The target is the damage-inducible protein DinB from a bacterium of the FCB group, possibly a single domain of it: MNRRNDPGTDIVASILFKEASISPQIQGLMNWWNNEHTTTIRVIGAVPEDQTAFRHHEKSMTAIDLAWHIASSEAGVVNYILTGEFGFDSLPKSPATFQDVIKWKEESHEKVVNQIEEVGEAHLIEAVEFFGQEMPRLGILNFLLAHEIHHRGQLSVYVRGAGGLVPSIYGGSADEPMKS

The starting design is a minibinder of 71 residues: HLSEKQKRKIKMAASLMPFAEDFKDSAEEEAEAAKDLDEEEAAMVMMNVEGGMMMAEFLRQGAYNTLNSPN

Predicted starting complex, target first:
């Protein structure tokens, strides 16, 4: 029977191997994703509570539907990264309030980040076909980010049109100027 | 009769088209709304509009290319 390992050595070894298992490029993409998620939460929260039905045009999504579209699309795209299926049919209906959309997105984001981290780097760098092009599974996060950033830009226009104040994004907005 | 590979291609293309329509519709709505913004905010919105329209065309072309791929 082997003797028990020195607990101090096990802790150090665990820290070193954990850090070595994630490349800087993957960590950078994950950090960017977390930052964009936080920004999106701020923009959803900036829509006035009583403006769930707001829209610029009768054929447009309402503000609540747009917020839900952003939040739920994250879950679907990550499911595609993990499994090759979007799984949108398994998602619930839109919550009725922006605060419930925010709560759902916060919980969903934590869940899908944990799922990505749990599958490990080898799975994430496996090549898959997406848009008729071959790319690593995790590369599909760039599509998710493009989708979220674009619709967040759209939602920022809703915030202003609905009488809210547009939060600072990347250092400034008309309502929250960046300090010079 | 469709092969399993052809079924997979159709499924992927069908999944991409709603995103293409999504980017296109949102970009068109943003462009209309930008007419009511000040010049600085409108310029920033119009960059997002151009990005959305480019993504919509990229997704539409990607779906077409997937369906017509010999592989």
């Amino acid at each position: 029977m082997n003797r028990r390992n020195d607990p101090g050595t096990d802790i150090v070894a665990s820290i070193l191997f954990k850090e070595a298992s994630i490349s800087p490029q993957i960590q950078g993409l994950m950090n960017w994703w977390n930052n964009e998620h936080t920004t999106t939460i701020r923009v959803i929260g900036a829509v006035p509570e009583d403006q769930t039905a707001f829209r610029h045009h009768e054929k447009s999504m309402t503000a609540i539907d747009l917020a839900w579209h952003i939040a739920s699309s994250e879950a679907g795209v990550v499911n595609y990264i993990l499994t090759g299926e979007f799984g949108f049919d398994s998602l619930p209906k839109s919550p009725a309030t922006f605060q419930d959309v925010i709560k759902w997105k916060e919980e969903s984001h934590e869940k899908v980040v944990n799922q990505i981290e749990e599958v490990g780097e080898a799975h994430l760098i496996e090549a898959v076909e997406f848009f008729g092009q071959e790319m690593p599974r995790l590369g599909i996060l760039n599509f998710l980010l493009a989708h979220e950033i674009h619709h967040r830009g759209q939602l920022s226009v809703y915030v202003r049109g609905a009488g809210g104040l547009v939060p600072s994004i990347y250092g400034g907005s008309a309502d929250e100027p960046m300090k010079s | 009769h469709l092969s399993e590979k052809q079924k997979r291609k159709i499924k992927m293309a069908a999944s991409l088209m709603p995103f293409a329509e999504d980017f296109k519709d949102s970009a068109e709505e943003e462009a209309e709304a930008a007419k009511d913004l000040d010049e600085e905010e409108a310029a920033m919105v119009m960059m997002n509009v151009e990005g959305g329209m480019m993504m919509a065309e990229f997704l539409r072309q990607g779906a077409y290319n997937t369906l017509n791929s010999p592989n």

The binder lays two helices across a site with two characters. One end is aromatic, built from target Phe86, Phe88, Phe131 and Phe143. The other is more polar, running from target His147 and His150 through Gln154 to Arg160. All structures and binding changes here are computed predictions, and none is confirmed by measurement. Each trial mutates the best binder so far, called the reference, and its mutations carry forward only if the variant takes over that role.

Trial 1 puts glutamine in place of Glu30, proline in place of Asp38 and arginine in place of Ser69. This variant's predicted bond with the target is far stronger, and it becomes the reference. Gln30 stays against target Gln154 but gives up glutamate's hydrogen bond to target His150, while binder Ser26 gains contacts with both. Neither Pro38 nor Arg69 steadily touches the target. Removing a charge at 30 or stiffening the loop at 38 may help, but the effects cannot be separated.

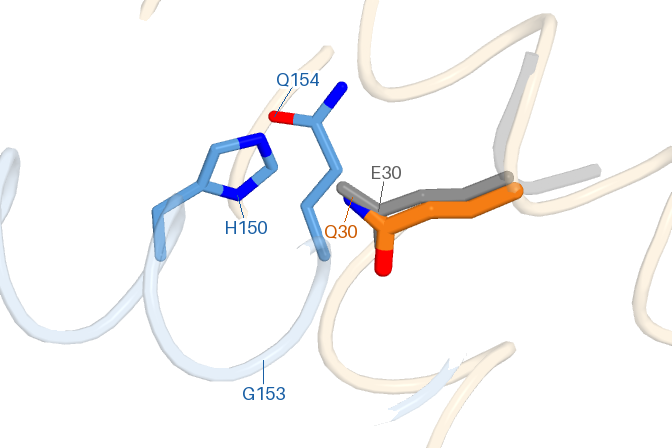
Glutamine (orange) in place of Glu30 (gray), with target His150, Gly153 and Gln154 in blue. In every panel, a dashed line is a polar contact in that particular model; the text counts only contacts that most of the models share.

Trial 2 puts serine in place of Phe23, methionine in place of Gln30 and lysine in place of Glu40. Together they make predicted binding far weaker. No reliable bound structure emerges, but serine plausibly leaves a gap where the Phe23 ring meets target His147 and His150.

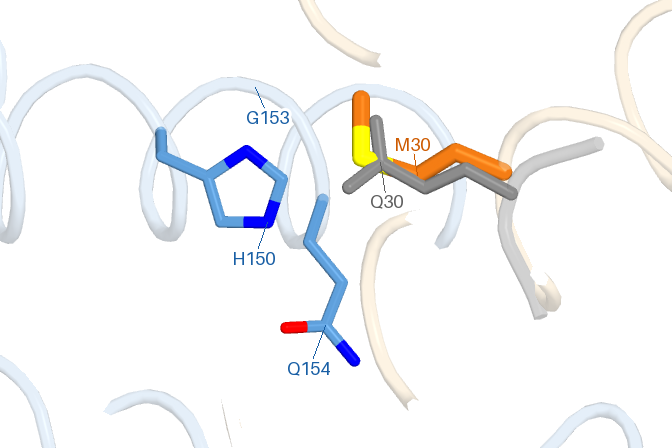
Methionine in place of Gln30, with target His150, Gly153 and Gln154.

Trial 3 tests methionine in place of Ser15, leucine in place of Phe23 and methionine in place of Gln30. The modelled interface is likely far worse than the reference's. Both methionines add contacts, but Leu23 only grazes the target histidines, and binder Ser26 and Asn48 each lose part of their hold on target His150. A flat ring may fit here better than a branched chain.

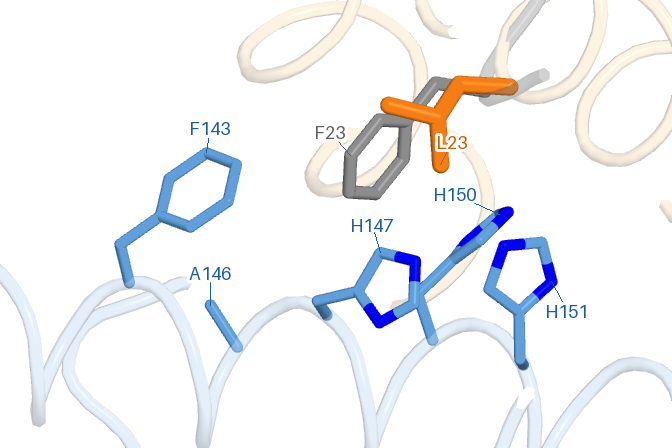
Leucine in place of Phe23, with target His147, His150 and His151.

Trial 4 brings threonine in place of Asp22, isoleucine in place of Ala27 and asparagine in place of Glu41. The computed interaction loses much of its strength. Binder position 22 shifts from target His69 to Met61, and Ile27 finds no steady partner. Neutral Asn41 cannot keep the salt bridge to target Arg160, which may account for part of the loss.

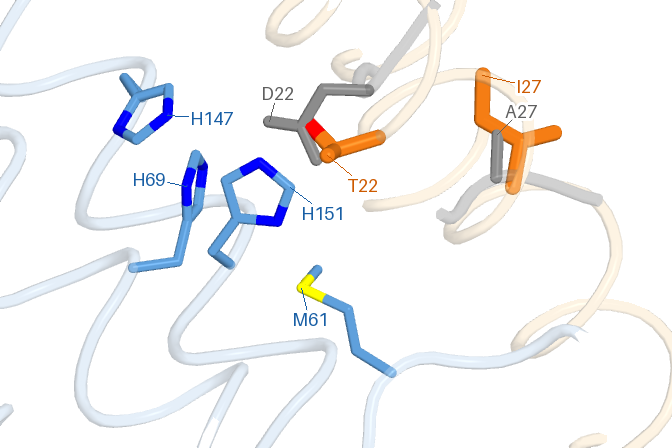
Threonine in place of Asp22 and isoleucine in place of Ala27, with target Met61, His69, His147 and His151.

Trial 5 puts phenylalanine in place of Leu16, valine in place of Ala27 and phenylalanine in place of Glu29. Predicted affinity falls sharply. Binder positions 16 and 27 keep their partners, while Phe29 trades hydrogen bonds to target Ser60, Gln154 and Tyr158 for packing in the same area. The rigid new rings may be hard to accommodate, though the contacts single out neither.

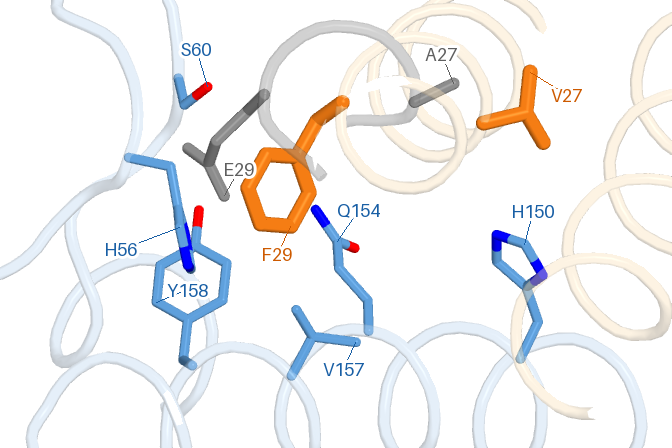
Phenylalanine in place of Glu29 and valine in place of Ala27, with target His56, Ser60, Gln154 and Tyr158.

Trial 6 tests alanine in place of both Leu16 and Met44, and aspartate in place of Asn48. Afterwards, the binder is expected to show a loss in affinity. Ala16 still meets target Phe131, and position 44 has no steady partner either way. Asp48 keeps only its backbone hydrogen bond to target His150, probably because a carboxylate cannot donate hydrogen bonds as asparagine's amide does.

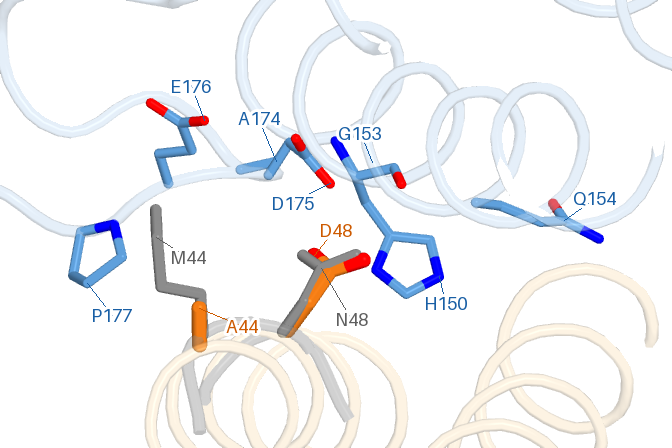
Aspartate in place of Asn48 and alanine in place of Met44, with target His150, Gly153 and Gln154.

Trial 7 brings serine in place of Asp25, aspartate in place of Glu41 and alanine in place of Val49. The predicted bond is about as strong as in the reference, which stays. Binder positions 25 and 49 make no lasting target contact, and Asp41 retains the salt bridge to target Arg160, suggesting that a shorter acid can serve.

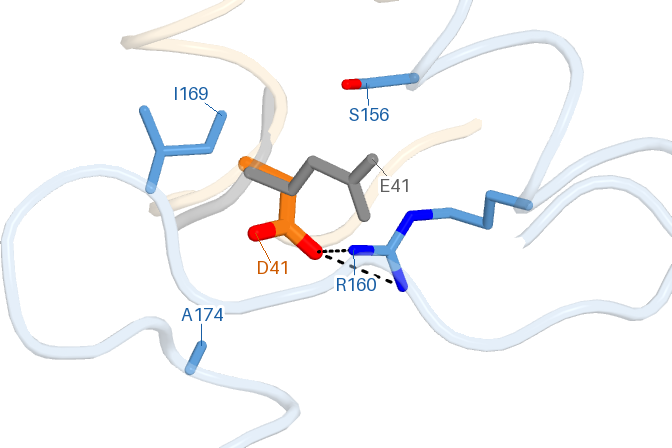
Aspartate in place of Glu41, with target Ser156, Arg160, Ile169 and Ala174.

Trial 8 puts methionine in place of Phe23, tyrosine in place of Ser26 and aspartate in place of Gly52. These make computed binding far weaker, and the binder cannot be placed with confidence. All three original residues lie by target His150, so losing a ring while enlarging two small residues may spoil the fit around it.

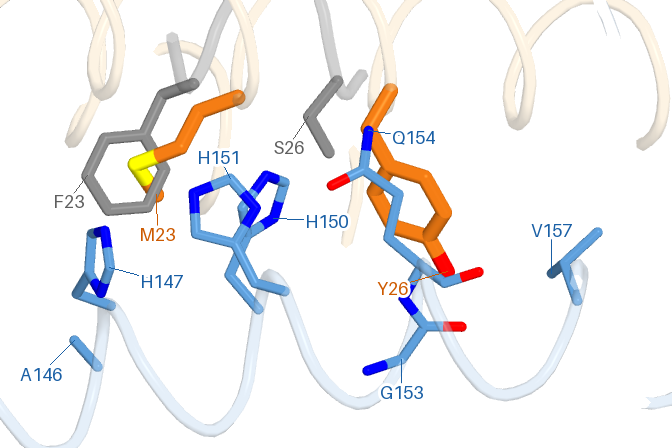
Tyrosine in place of Ser26 and methionine in place of Phe23, with target His147, His150 and Gln154.

Trial 9 tests phenylalanine in place of Leu16, tyrosine in place of Asp22 and histidine in place of Gln30. The interface is predicted to be far worse. The original residues rest on target Phe131, His69 and Gln154, respectively. Three new rings could crowd those spots, but there is no dependable structure to show it.

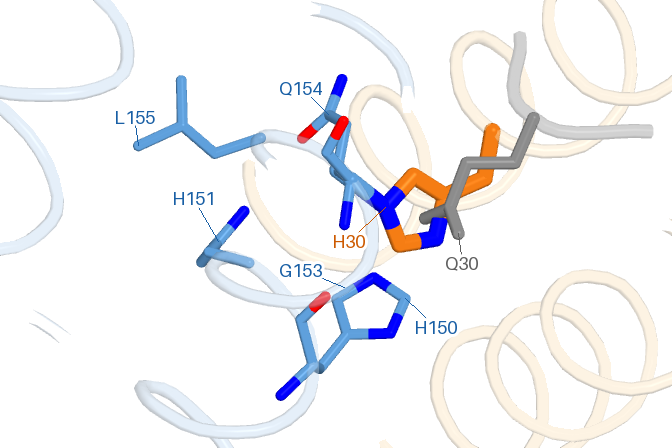
Histidine in place of Gln30, with target His150, Gly153 and Gln154.

Trial 10 brings phenylalanine in place of Ser15, glycine in place of Ala27 and methionine in place of Leu37. The modelled interaction loses strength. Phe15 reaches target Phe88 as well as Phe86, but binder Phe19 loses the latter, and position 37 moves from target Arg160 to Val157. Glycine may also loosen the binder's first helix.

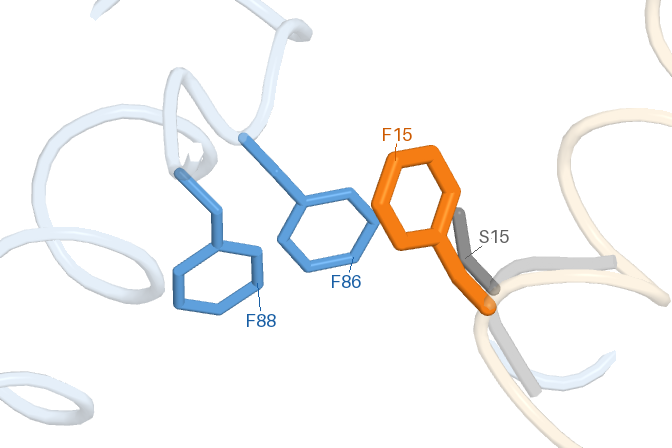
Phenylalanine in place of Ser15, with target Phe86 and Phe88.

Trial 11 puts isoleucine in place of Ser15, methionine in place of Phe58 and threonine in place of Leu59. Predicted affinity climbs, and this variant becomes the reference. Ile15 spans target Phe86 and Phe88, where serine meets only the first. Met58 makes little contact, Thr59 keeps target Phe131 but leaves Phe143, and binder Lys9 gains a salt bridge to target Glu129. Better hydrophobic cover at 15 is a plausible contributor, though no mutation is tested alone.

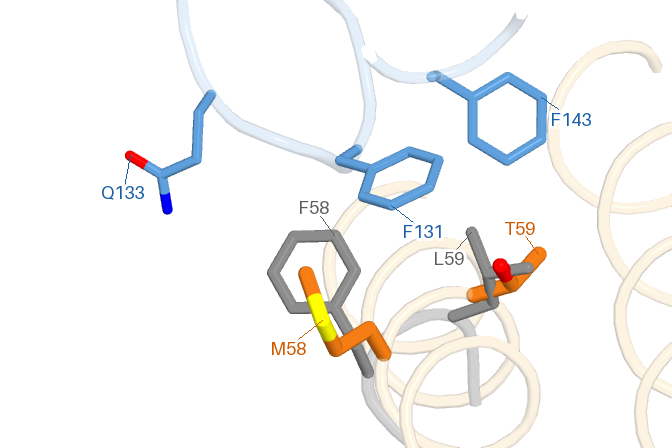
Threonine in place of Leu59 and methionine in place of Phe58, with target Phe131, Gln133 and Phe143.

Trial 12 tests phenylalanine in place of Leu16, glutamine in place of Glu29 and methionine in place of Gln30. The binder then shows a large predicted loss in affinity. Gln29 retains only target Ser60 as a partner. Phe16 spreads onto target Phe86 and Phe130 while binder Met12 loses both, so the ring may be displacing a neighbour.

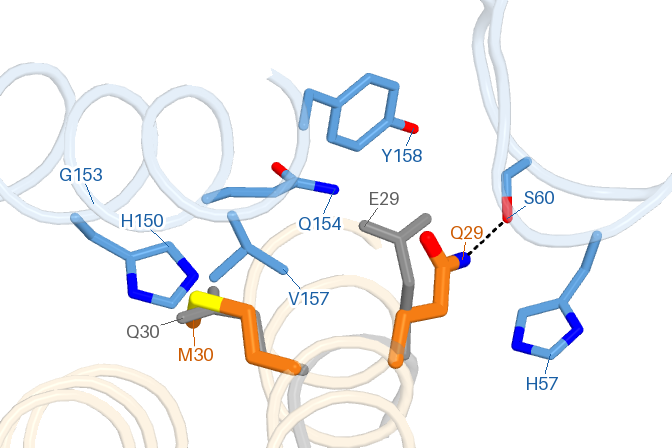
Glutamine in place of Glu29 and methionine in place of Gln30, with target Ser60, Gln154, Val157 and Tyr158.

Trial 13 brings serine in place of Ala33, aspartate in place of Glu41 and leucine in place of Thr59. The computed bond is weaker than in the reference. The mutated residues do not explain this, since each gains contact. The cost may lie elsewhere, as binder Lys9 loses its salt bridge and Ile15 parts from target Phe88.

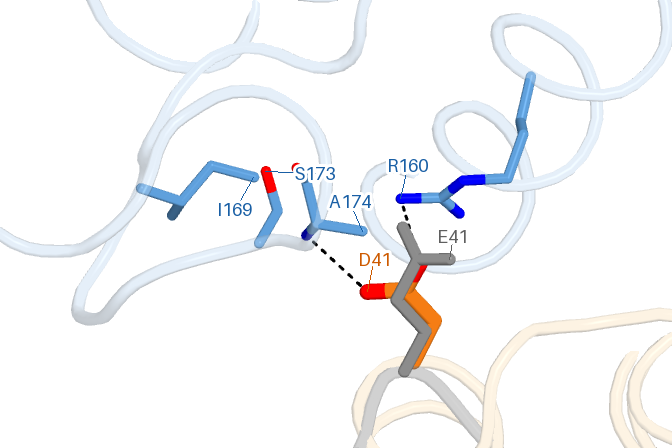
Aspartate in place of Glu41, with target Arg160, Ser173 and Ala174.

Trial 14 puts tyrosine in place of Phe23, histidine in place of Asn48 and isoleucine in place of Thr59. These make predicted binding far weaker. Tyr23 adds a hydrogen bond to the backbone of target His147, and Ile59 reaches target Phe143. His48, however, loses all of asparagine's hydrogen bonds to target His150, which may outweigh those gains.

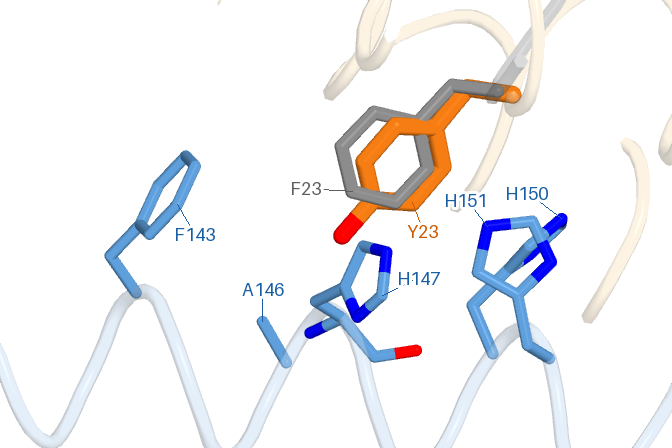
Tyrosine in place of Phe23, with target Phe143, His147 and His150.

Trial 15 tests methionine in place of Ile15, tyrosine in place of Glu29 and glutamate in place of Met44. The modelled interface is likely worse. Met15 keeps isoleucine's partners, and Glu44 adds a salt bridge to target Arg160. Tyr29 drops glutamate's hydrogen bonds and leaves target Gln154 and Tyr158 for the target loop around Lys59, a possible source of the loss.

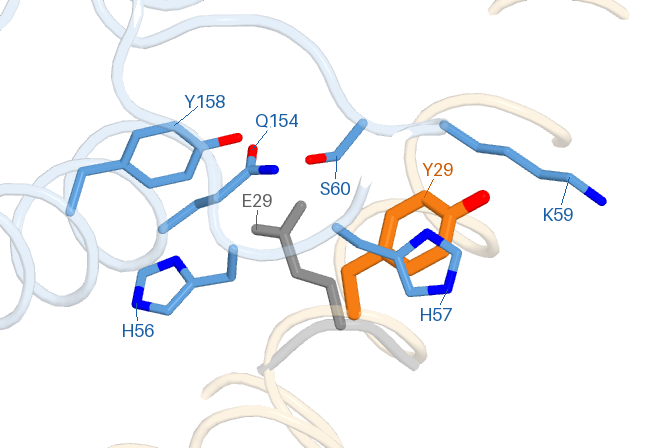
Tyrosine in place of Glu29, with target His57, Lys59, Ser60, Gln154 and Tyr158.

Trial 16 brings arginine in place of Lys11, threonine in place of Asn48 and tryptophan in place of Gly62. The predicted interaction loses a great deal of strength, and its geometry is uncertain. In the reference, Lys11 pairs with target Asp89, Asn48 holds target His150, and Gly62 brushes target Phe131 and Gly132. Threonine may fall short of its partner, and tryptophan may lack room.

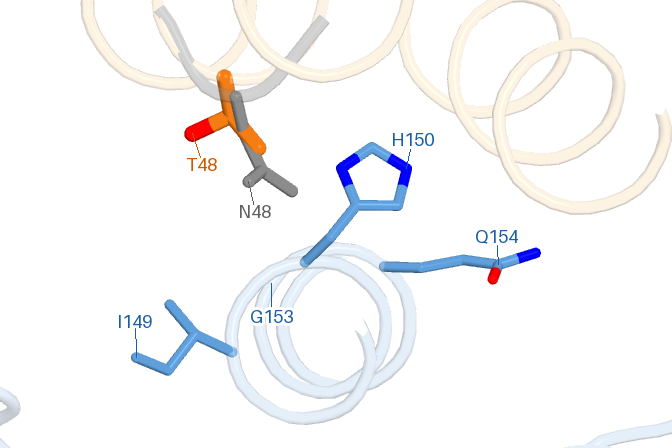
Threonine in place of Asn48, with target Ile149, His150 and Gly153.

Trial 17 puts histidine in place of Leu16, alanine in place of Leu37 and tryptophan in place of Met55. Computed affinity drops steeply. Ala37 nearly loses touch with target Arg160. His16 and Trp55 keep their predecessors' partners, so any cost of their polarity or bulk is unclear, although binder Met12 again loses target Phe86 and Phe130.

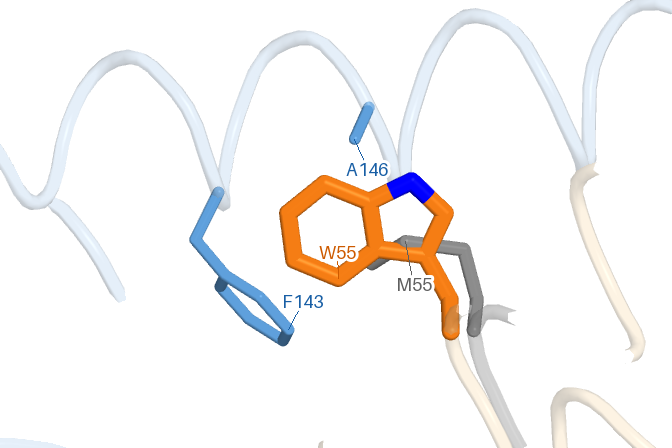
Tryptophan in place of Met55, with target Phe143 and Ala146.

Trial 18 tests asparagine in place of Lys9, glutamate in place of Asp22 and methionine in place of Glu29. The binder is expected to show roughly equal affinity, so the reference stays. Asn9 loses the salt bridge to target Glu129, Glu22 hydrogen-bonds to target His69, and Met29 lies against target His56, Gln154, Val157 and Tyr158. Flexible packing may substitute for the hydrogen bonds of Glu29, or gains and losses may cancel.

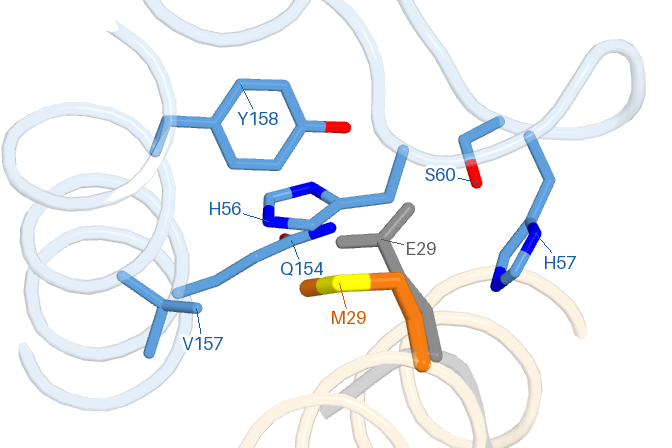
Methionine in place of Glu29, with target His56, Gln154, Val157 and Tyr158.

The best design overall comes from trial 11 and is predicted to bind far better than the start. It carries Gln30, Pro38 and Arg69 from trial 1, along with Ile15, Met58 and Thr59.

Its sequence is: HLSEKQKRKIKMAAILMPFAEDFKDSAEEQAEAAKDLPEEEAAMVMMNVEGGMMMAEMTRQGAYNTLNRPN

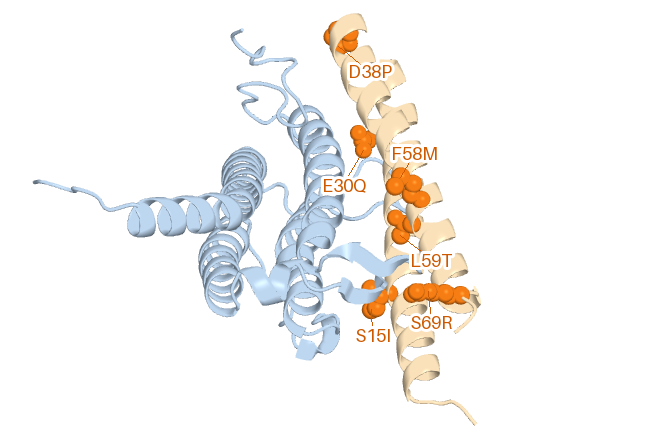
The final complex, with the target pale blue, the binder pale orange and the side chains that differ from the start as orange spheres.

Because the mutations come in groups, lessons about single positions are inferences. At the centre of the site, the predictions favor surrounding target His150 with a phenylalanine at binder position 23, a small hydrogen-bonding serine at 26 and an asparagine at 48, with glutamine at 30 against target Gln154. Every variant that replaces one of these fares worse.

At the aromatic end, they favor aliphatic side chains such as binder Met12, Ile15, Leu16 and Met55 alongside the ring of Phe19. At the polar end, they favor an acid at binder position 41 facing target Arg160, and glutamate or perhaps methionine at 29. They argue against new rings at binder positions 15, 16 and 29, against bulk at 26 and 62, and against adding contacts at the expense of those around target His150.